# Side-chain preferences of a nanobody interface on a DUF3891 domain-containing protein

The target is a DUF3891 domain-containing protein from *Hymenobacter*; the sequence shown may be one domain of it. The site poses a mixed chemical problem. Nonpolar helix surface lies beside acidic and basic side chains, while the surrounding loops offer polar groups and exposed backbone. A binder must bury greasy surface without leaving charges unpaired.

No binding was measured here: the structures and the effects described are both computed by a prediction model.

Target sequence: MIVRATPSSFICIAQHEHAQVSGQLAEHWQLPYFEGVARRPEVLLAIQEHDRAWIPLDAEPLWNEQAQAPHSFLDYPPAARLQHYQQGITEVEQQAPYAGLLCSLHYTSFPELAKHPLGLQFLAIEAERQQRLKQELQLTDAAQTATLEFHKRLLRFADNLSLYLCLNEPGTSKAQEHPWYQAGIPFSDYFSFTHQQLVQVEWPTRHQMHIHPSPFADAFAVSLRYQELPKARLAAVGLGQCFAEAPVEELEVWVHSGQA

The binder is a nanobody, numbered sequentially along its chain.

Starting nanobody: QVQLVESGGGSVQAGGSLRLSCAASGSRAGISVVAWFRQAPGKGREGVAVINGGRIYSDAVKGRFTISQDNAKNTLYLQMNSLKPEDTAMYYCAAGNYRFFFDDVFDEEEYDYWGQGTQVTVSS

Backbone model:
Amino acid sequence: MIVRATPSSFICIAQHEHAQVSGQLAEHWQLPYFEGVARRPEVLLAIQEHDRAWIPLDAEPLWNEQAQAPHSFLDYPPAARLQHYQQGITEVEQQAPYAGLLCSLHYTSFPELAKHPLGLQFLAIEAERQQRLKQELQLTDAAQTATLEFHKRLLRFADNLSLYLCLNEPGTSKAQEHPWYQAGIPFSDYFSFTHQQLVQVEWPTRHQMHIHPSPFADAFAVSLRYQELPKARLAAVGLGQCFAEAPVEELEVWVHSGQA
Amino acid sequence: QVQLVESGGGSVQAGGSLRLSCAASGSRAGISVVAWFRQAPGKGREGVAVINGGRIYSDAVKGRFTISQDNAKNTLYLQMNSLKPEDTAMYYCAAGNYRFFFDDVFDEEEYDYWGQGTQVTVSS
């Protein structure tokens, strides 16, 4: 669950809804900038499904007593999270082996995993899955390895751009942005269209976002589904009931290529 | 690599106030959490305040200290009010690059980058 606090409420976004936004963004990637186009359906599947592991966890959110907020994806109990990651990657693999490989590569890319015994166990299990899938898919030469890296990076970019939409208040100023985006979209300077500069995002109004440099051609809309939990209601009825009764709302954001 | 430099430490009487600053320079790519820690003489290093989407405070400072940041200036702040002699410590700025916590947000092992510290001394 992505959780953003306001003075009066918590804005809660299911990880799977964020993954759907990631897929909406990736669908607009211009074909001249898309390496390995033959794999595009599997790449898009991986992107839109990359957080499906969270579906059962986000259906029943947990209270974080230390933060006085619902647990977010950042602080969710690690044993349950990593177990569900393995299951979610398996579910994507069953739909398409290449998509499962991309999701495994994505979840194993976080450097903090190597700092904890549970993370090391997860890395070892997923390394075995990745080796098996690379053999089954015959991904052994330098060109295929480079294409796989490109698709992994495309997933990372779509994920980070979707999280920009989820972690910031709509219409946020550059001064108030979540710290992750202070320098630009993380790791985005990998792509040739950037000329080794980080992609910058501006969100001048609730419904209008600007991105530069951009892999997109025309302006397009994405839709983000969320729930708002009023703190007063949460205090009155508890997290479970407050979450179950909160209506699902939608935010439409137009994505424009170029500076605002 | 990000570099962190604290400033604003000094001596103050009990009940007084100080504001610490932490200037960040270098690459901030992947930095997801920023925090203040402190170490009193003869004690272990302990968490004071964290920004991780929200603001989290230790029980010892809750209601007296305020963590904030200015992204345009690449600067983290700790406003310390109603200071007590037990707040005397070396104060450290810290930052981490992670998508999730394995332990408490006040576990220093969750942080990769550290400043040199700034001394705060509160006399009675």

In the starting model, CDR3 does much of the work. Binder Phe100 and Phe102 pack among target Leu82, Glu112 and Leu113, and binder Arg99 forms a salt bridge with target Asp159. CDR1 and CDR2 touch the loops around target Trp180 and Gln66. Each round mutates the incumbent, the best design so far, which is at first this starting nanobody.

## 1. Positions 97 and 100 in CDR3

The mutations are N97T/F100P, and together they are predicted to be strongly damaging, so the incumbent stays. Phe100 had packed on target Leu74, Arg81, Tyr85, Phe110, Glu112 and Leu113; Asn97 had only slight contact with the target. The model places neither replacement reliably. Proline probably fills too little of the space left by the aromatic ring, though the pair cannot be separated.

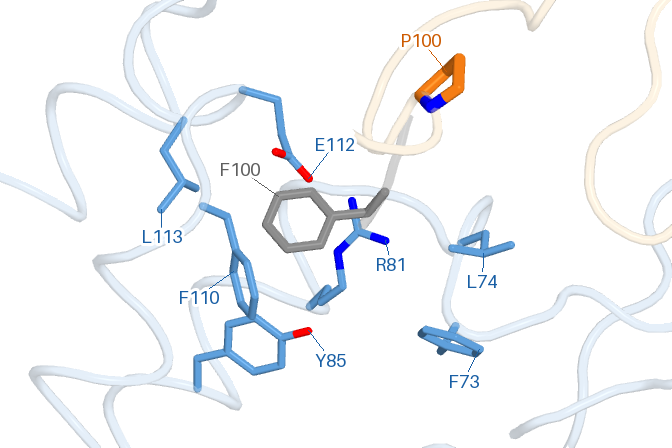
Close-up of F100P laid onto the earlier design's pose, with the old side chain in gray, the new one in orange and target residues including Arg81, Tyr85 and Leu113 in blue. These views use one predicted model apiece and draw its polar contacts as dashes; the discussion ignores those that don't recur across predictions.

## 2. Positions 102 and 105 in CDR3

F102T/V105N is predicted to weaken binding, and the incumbent is kept. Phe102 had packed on target Pro78, Leu82, Glu112, Leu113, His116 and Gly119, whereas Val105 only grazed Gln66. Neither new residue is placed dependably. A likely reason is that small, polar threonine cannot replace the nonpolar surface of phenylalanine.

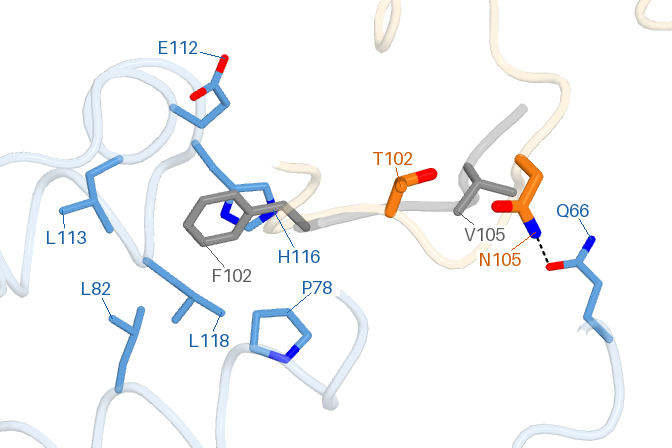
Close-up of F102T/V105N, with target residues including Pro78, Leu82, Leu113 and His116.

## 3. Position 54 in CDR2 and position 101 in CDR3

With G54L/F101L, binding is predicted to strengthen greatly, and both mutations are carried forward. Gly54 had no steady target contact; Leu54 packs on target Ala5. Leu101 keeps the backbone pairing with target Leu74 and adds packing on Asp75. Phe100 gains Pro78 but gives up Phe110. Extra nonpolar contact from Leu54 may contribute, but the two mutations share the credit.

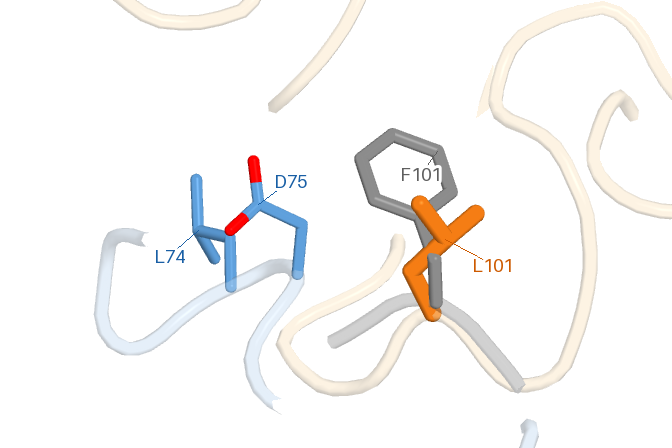
Close-up of F101L, with target residues Leu74 and Asp75.

## 4. Position 31 in CDR1 and position 98 in CDR3

I31F/Y98V is predicted to be advantageous and becomes part of the incumbent. Ile31 paired through its backbone with target Trp180; Phe31 pairs with both Pro179 and Trp180 and packs on Gln182. Val98 still packs on Glu112, as Tyr98 did. Nearby, Arg28 gains a salt bridge with target Asp189, while Asn74 loses its hydrogen bond to Gln182. The larger side chain at 31 may help, although the gain belongs to the pair.

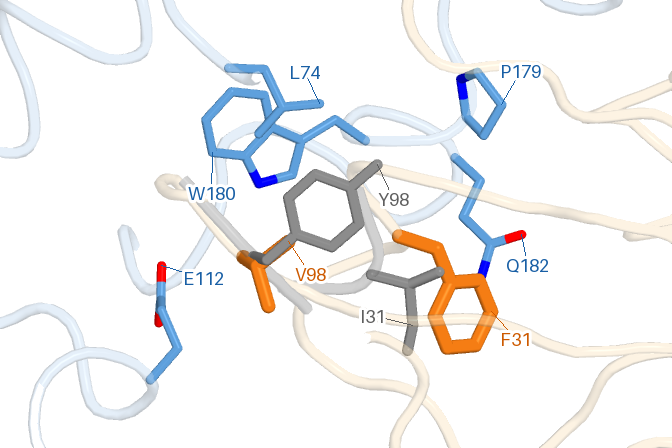
Close-up of I31F/Y98V, with target residues including Glu112, Pro179, Trp180 and Gln182.

## 5. Position 100 in CDR3

The single mutation F100T is predicted to be strongly damaging; the incumbent is unchanged. Phe100 packs on target Pro78, Arg81, Leu82, Tyr85, Glu112 and Leu113, and its backbone bonds to Glu112. Thr100 has no reliable placement. Here the effect is isolated: this largely nonpolar pocket appears to need more bulk than threonine supplies.

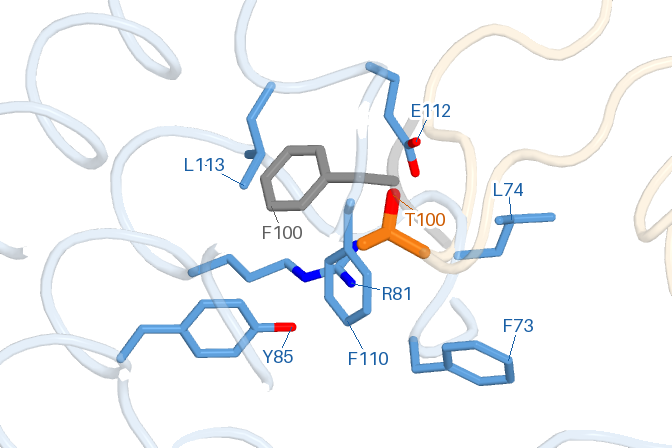
Close-up of F100T laid onto the earlier design's pose, with target residues including Arg81, Tyr85, Glu112 and Leu113.

## 6. Positions 99 and 100 in CDR3

R99M/F100L is predicted to be damaging, and neither mutation is kept. Met99 retains packing on target Phe110 and Trp180 and the backbone bonds to Arg81 and Glu112, but not the salt bridge with Asp159 or the hydrogen bond to Asn160. Leu100 still reaches Arg81 and Leu82, yet loses Pro78, Tyr85 and Leu113. Lost charge pairing and lost aromatic bulk could each contribute.

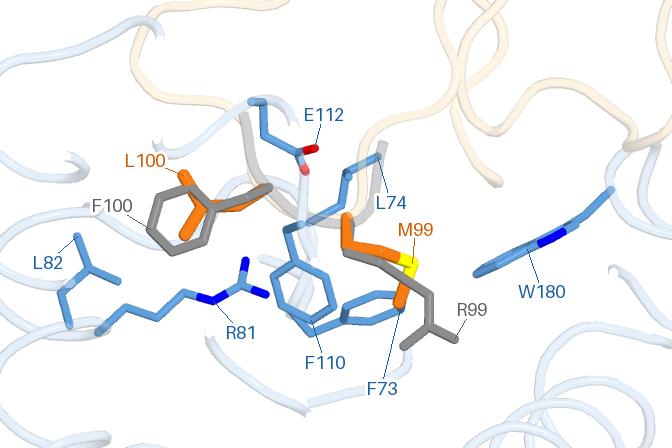
Close-up of R99M/F100L, with target residues including Arg81, Leu82, Phe110 and Trp180.

## 7. Position 31 in CDR1 and position 104 in CDR3

For F31W/D104N, the model predicts a large loss of binding, so the incumbent stands. Trp31 keeps backbone pairing with target Trp180 but loses Pro179 and the packing on Gln182. Asn104 packs on Gln66 just as Asp104 did. Arg28 also loses its salt bridge with Asp189. Tryptophan may simply be too large at 31, but the pairing of mutations leaves this open.

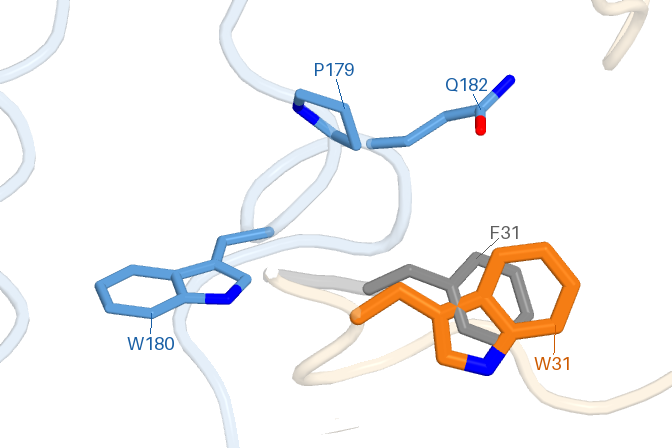
Close-up of F31W, with target residues Pro179, Trp180 and Gln182.

## 8. Positions 100 and 104 in CDR3

F100L/D104V is predicted to be strongly damaging and is not carried forward. Leu100 keeps target Arg81, Leu82 and the backbone bond to Glu112, but again loses Pro78, Tyr85 and Leu113. Val104 has only slight contact with Gln66, where Asp104 had packed. Leucine's smaller side chain probably leaves the pocket less well filled; valine's share is unresolved.

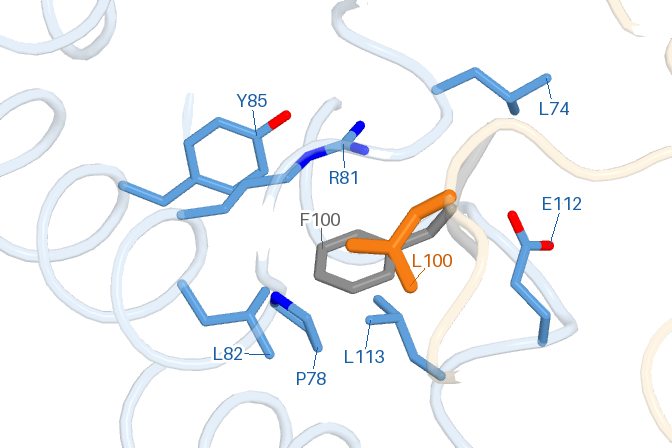
Close-up of F100L, with target residues including Pro78, Arg81, Tyr85 and Leu113.

## 9. Positions 99 and 101 in CDR3

R99P/L101V is predicted to weaken binding severely, leaving the incumbent in place. Pro99 packs on target Phe110 alone, without the Asp159 salt bridge or the packing on Trp180. Val101 preserves the backbone pairing with Leu74 but loses side-chain packing there and on Asp75. Losing arginine's positive charge opposite Asp159 is a plausible part of the cost.

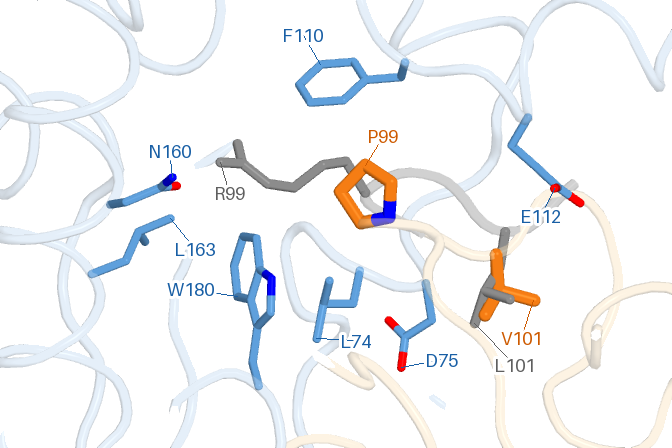
Close-up of R99P/L101V, with target residues including Leu74, Asp75, Phe110 and Trp180.

## 10. Position 32 in CDR1 and position 106 in CDR3

S32D/F106L is predicted to be strongly damaging, and the incumbent remains. Asp32 still packs on target Trp180 and even gains hydrogen bonds to it. Leu106 makes only slight contact with Gln66, on which Phe106 had packed. Phe31 loses its pairing with Pro179 and its packing on Gln182. The contacts at 32 do not explain the result; disruption nearby may matter more.

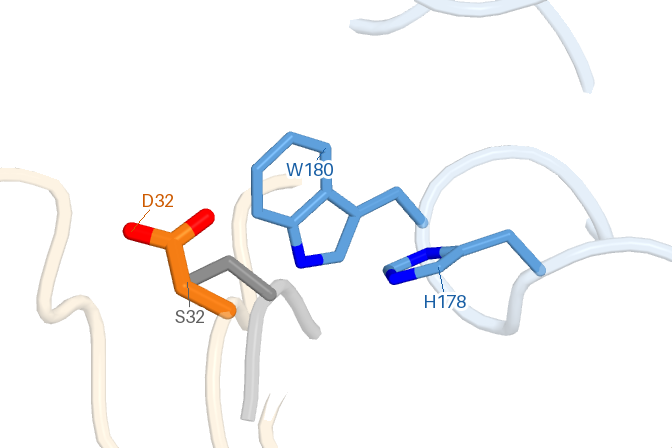
Close-up of S32D, with target residues His178 and Trp180.

## 11. Position 53 in CDR2

G53V, made alone, is predicted to be advantageous and joins the incumbent. Gly53 had offered a backbone hydrogen bond to target His178; Val53 instead packs on Val3, Ser72, Phe73 and Leu167. Neighboring Asn52 takes up a backbone bond to His178, while Arg99 loses its hydrogen bond to Asn160. The added nonpolar side chain likely suits this mostly nonpolar patch.

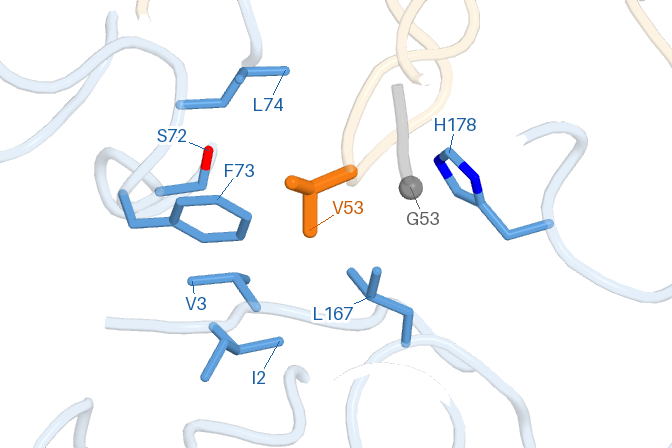
Close-up of G53V, with target residues including Val3, Ser72, Phe73 and Leu167.

## 12. Positions 54 and 56 in CDR2

L54D/I56H is predicted to be strongly damaging, so neither mutation is retained. Leu54 had packed on target Val3, Arg4 and Ala5; Asp54 keeps only Ala5. His56 holds on to Ala67 but loses Gln66. Replacing a nonpolar side chain with a charged one beside Val3 and Ala5 is probably unfavorable, though His56 may share the blame.

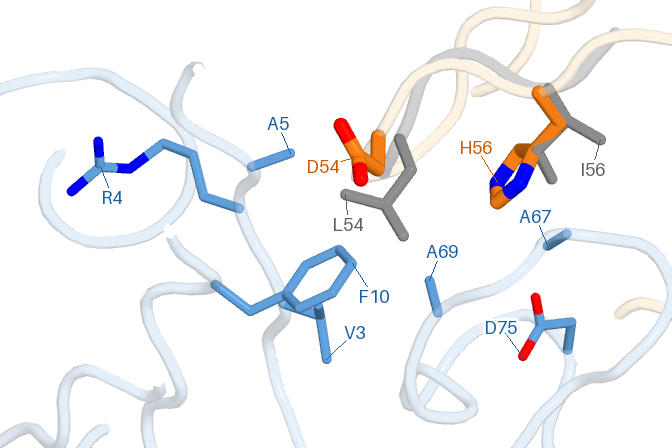
Close-up of L54D/I56H, with target residues including Val3, Arg4, Ala5 and Ala67.

## 13. Position 31 in CDR1

F31I, a single mutation back to the starting residue, is predicted to be strongly damaging; Phe31 stays. Ile31 retains backbone pairing with target Trp180 but not with Pro179. Around it, Ala29 loses Phe187, and both Val34 and Ile51 lose Pro179. This isolates a preference for phenylalanine over isoleucine, perhaps because the aromatic side chain better supports the surrounding contacts.

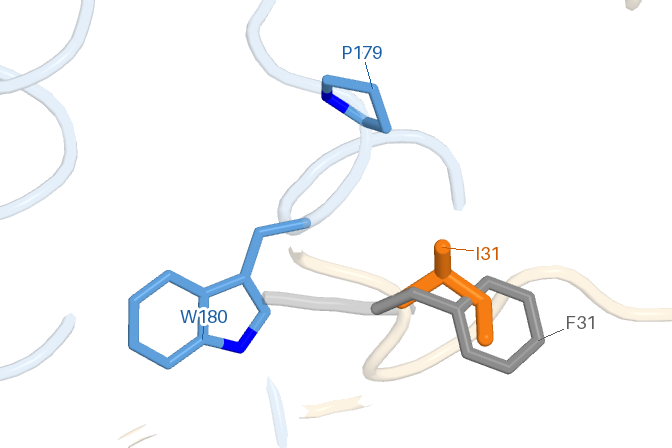
Close-up of F31I, with target residues Pro179 and Trp180.

## 14. Positions 97 and 106 in CDR3

N97D/F106V is predicted to weaken binding greatly, and the incumbent is unchanged. Asn97 had hydrogen-bonded to target Trp180; Asp97 only brushes Glu112, Trp180 and Phe187. Val106 loses steady contact with Gln66. Placing a negative charge near Glu112 is probably unfavorable, but the effects of the two positions are not separated.

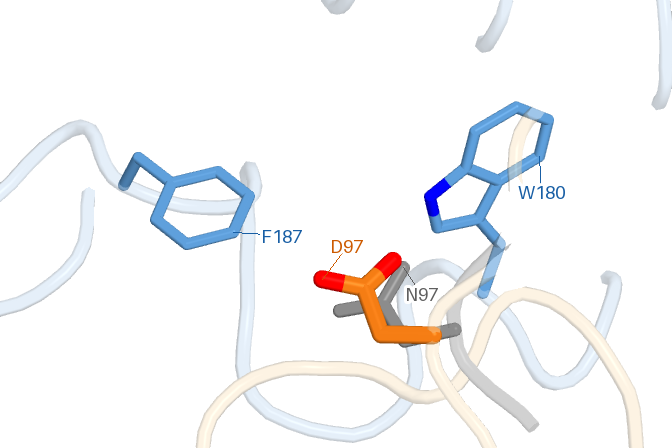
Close-up of N97D, with target residues Trp180 and Phe187.

## 15. Positions 98 and 100 in CDR3

V98Y/F100D is predicted to be strongly damaging, and neither mutation is adopted. Tyr98 still packs on target Glu112. Asp100 gains a salt bridge with Arg81 and keeps the backbone bond to Glu112, but loses Pro78, Leu82, Tyr85 and Leu113. One new charge pair probably does not repay the lost nonpolar packing.

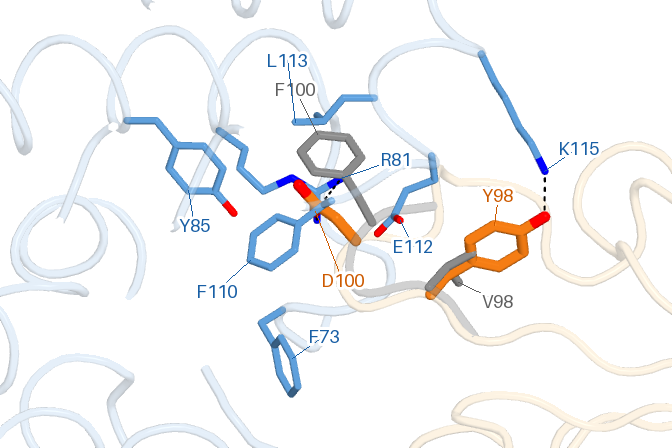
Close-up of V98Y/F100D, with target residues including Arg81, Tyr85, Glu112 and Leu113.

## 16. Positions 30 and 32 in CDR1

G30K/S32R is predicted to be strongly damaging, and the incumbent is retained. Lys30 has slight contact with target Trp180 only, where Gly30 also brushed Pro179, Gln182 and Ala183. Arg32 still packs on Trp180 and adds a backbone bond. Nearby, Ala29 loses Phe187 and Phe31 loses its pairing with Pro179. The direct contacts at 32 do not account for the size of the loss.

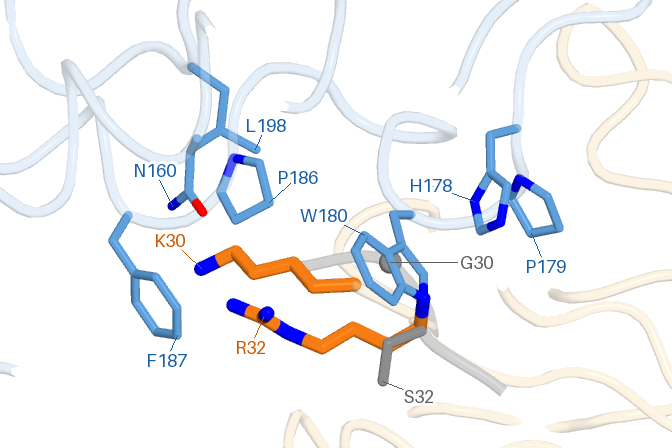
Close-up of G30K/S32R, with target residues including Pro179, Trp180, Pro186 and Phe187.

## The final design

The best design overall carries I31F, G53V, G54L, Y98V and F101L, and is predicted to bind much more strongly than the starting nanobody.

Final nanobody: QVQLVESGGGSVQAGGSLRLSCAASGSRAGFSVVAWFRQAPGKGREGVAVINVLRIYSDAVKGRFTISQDNAKNTLYLQMNSLKPEDTAMYYCAAGNVRFLFDDVFDEEEYDYWGQGTQVTVSS

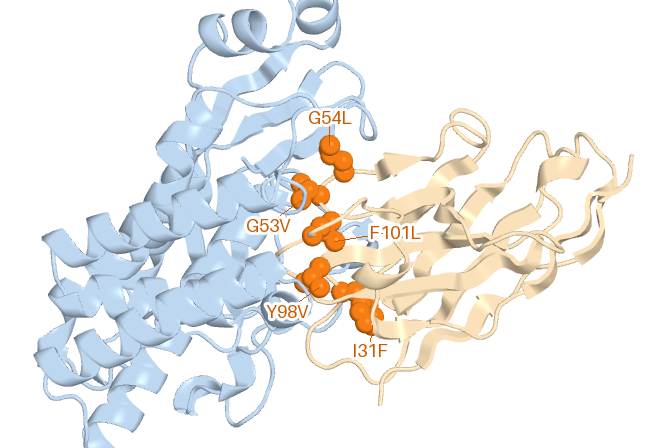
The whole final complex, with the target in pale blue, the binder in pale orange and the side chains that differ from the start as orange spheres.

## What this target wants from a binder

The predictions favor a large aromatic side chain at binder position 100, set among target Pro78, Arg81, Leu82, Tyr85 and Leu113. Threonine fails there alone; proline, leucine and aspartate fail in combinations. Phenylalanine also looks preferable at 102, on evidence from one double mutation.

At 99, arginine can pair with target Asp159 while packing on Phe110 and Trp180. Methionine and proline both lose the charge pair, though always alongside another mutation.

In CDR2, valine at 53 is favored on its own, against target Val3, Phe73 and Leu167. Leucine at 54 fits the same nonpolar theme, with support only from paired mutations. In CDR1, phenylalanine at 31 is clearly preferred to isoleucine; tryptophan looks poor, but was tried only with D104N.

The predictions advise against charged residues at 32 and aspartate at 97, with partner mutations leaving some doubt. Roles at 98, 101, 104 and 106 remain less certain for the same reason. Overall, this site favors well-filled nonpolar contacts and a matched charge at 99; a new hydrogen bond or salt bridge does not reliably make up for lost packing.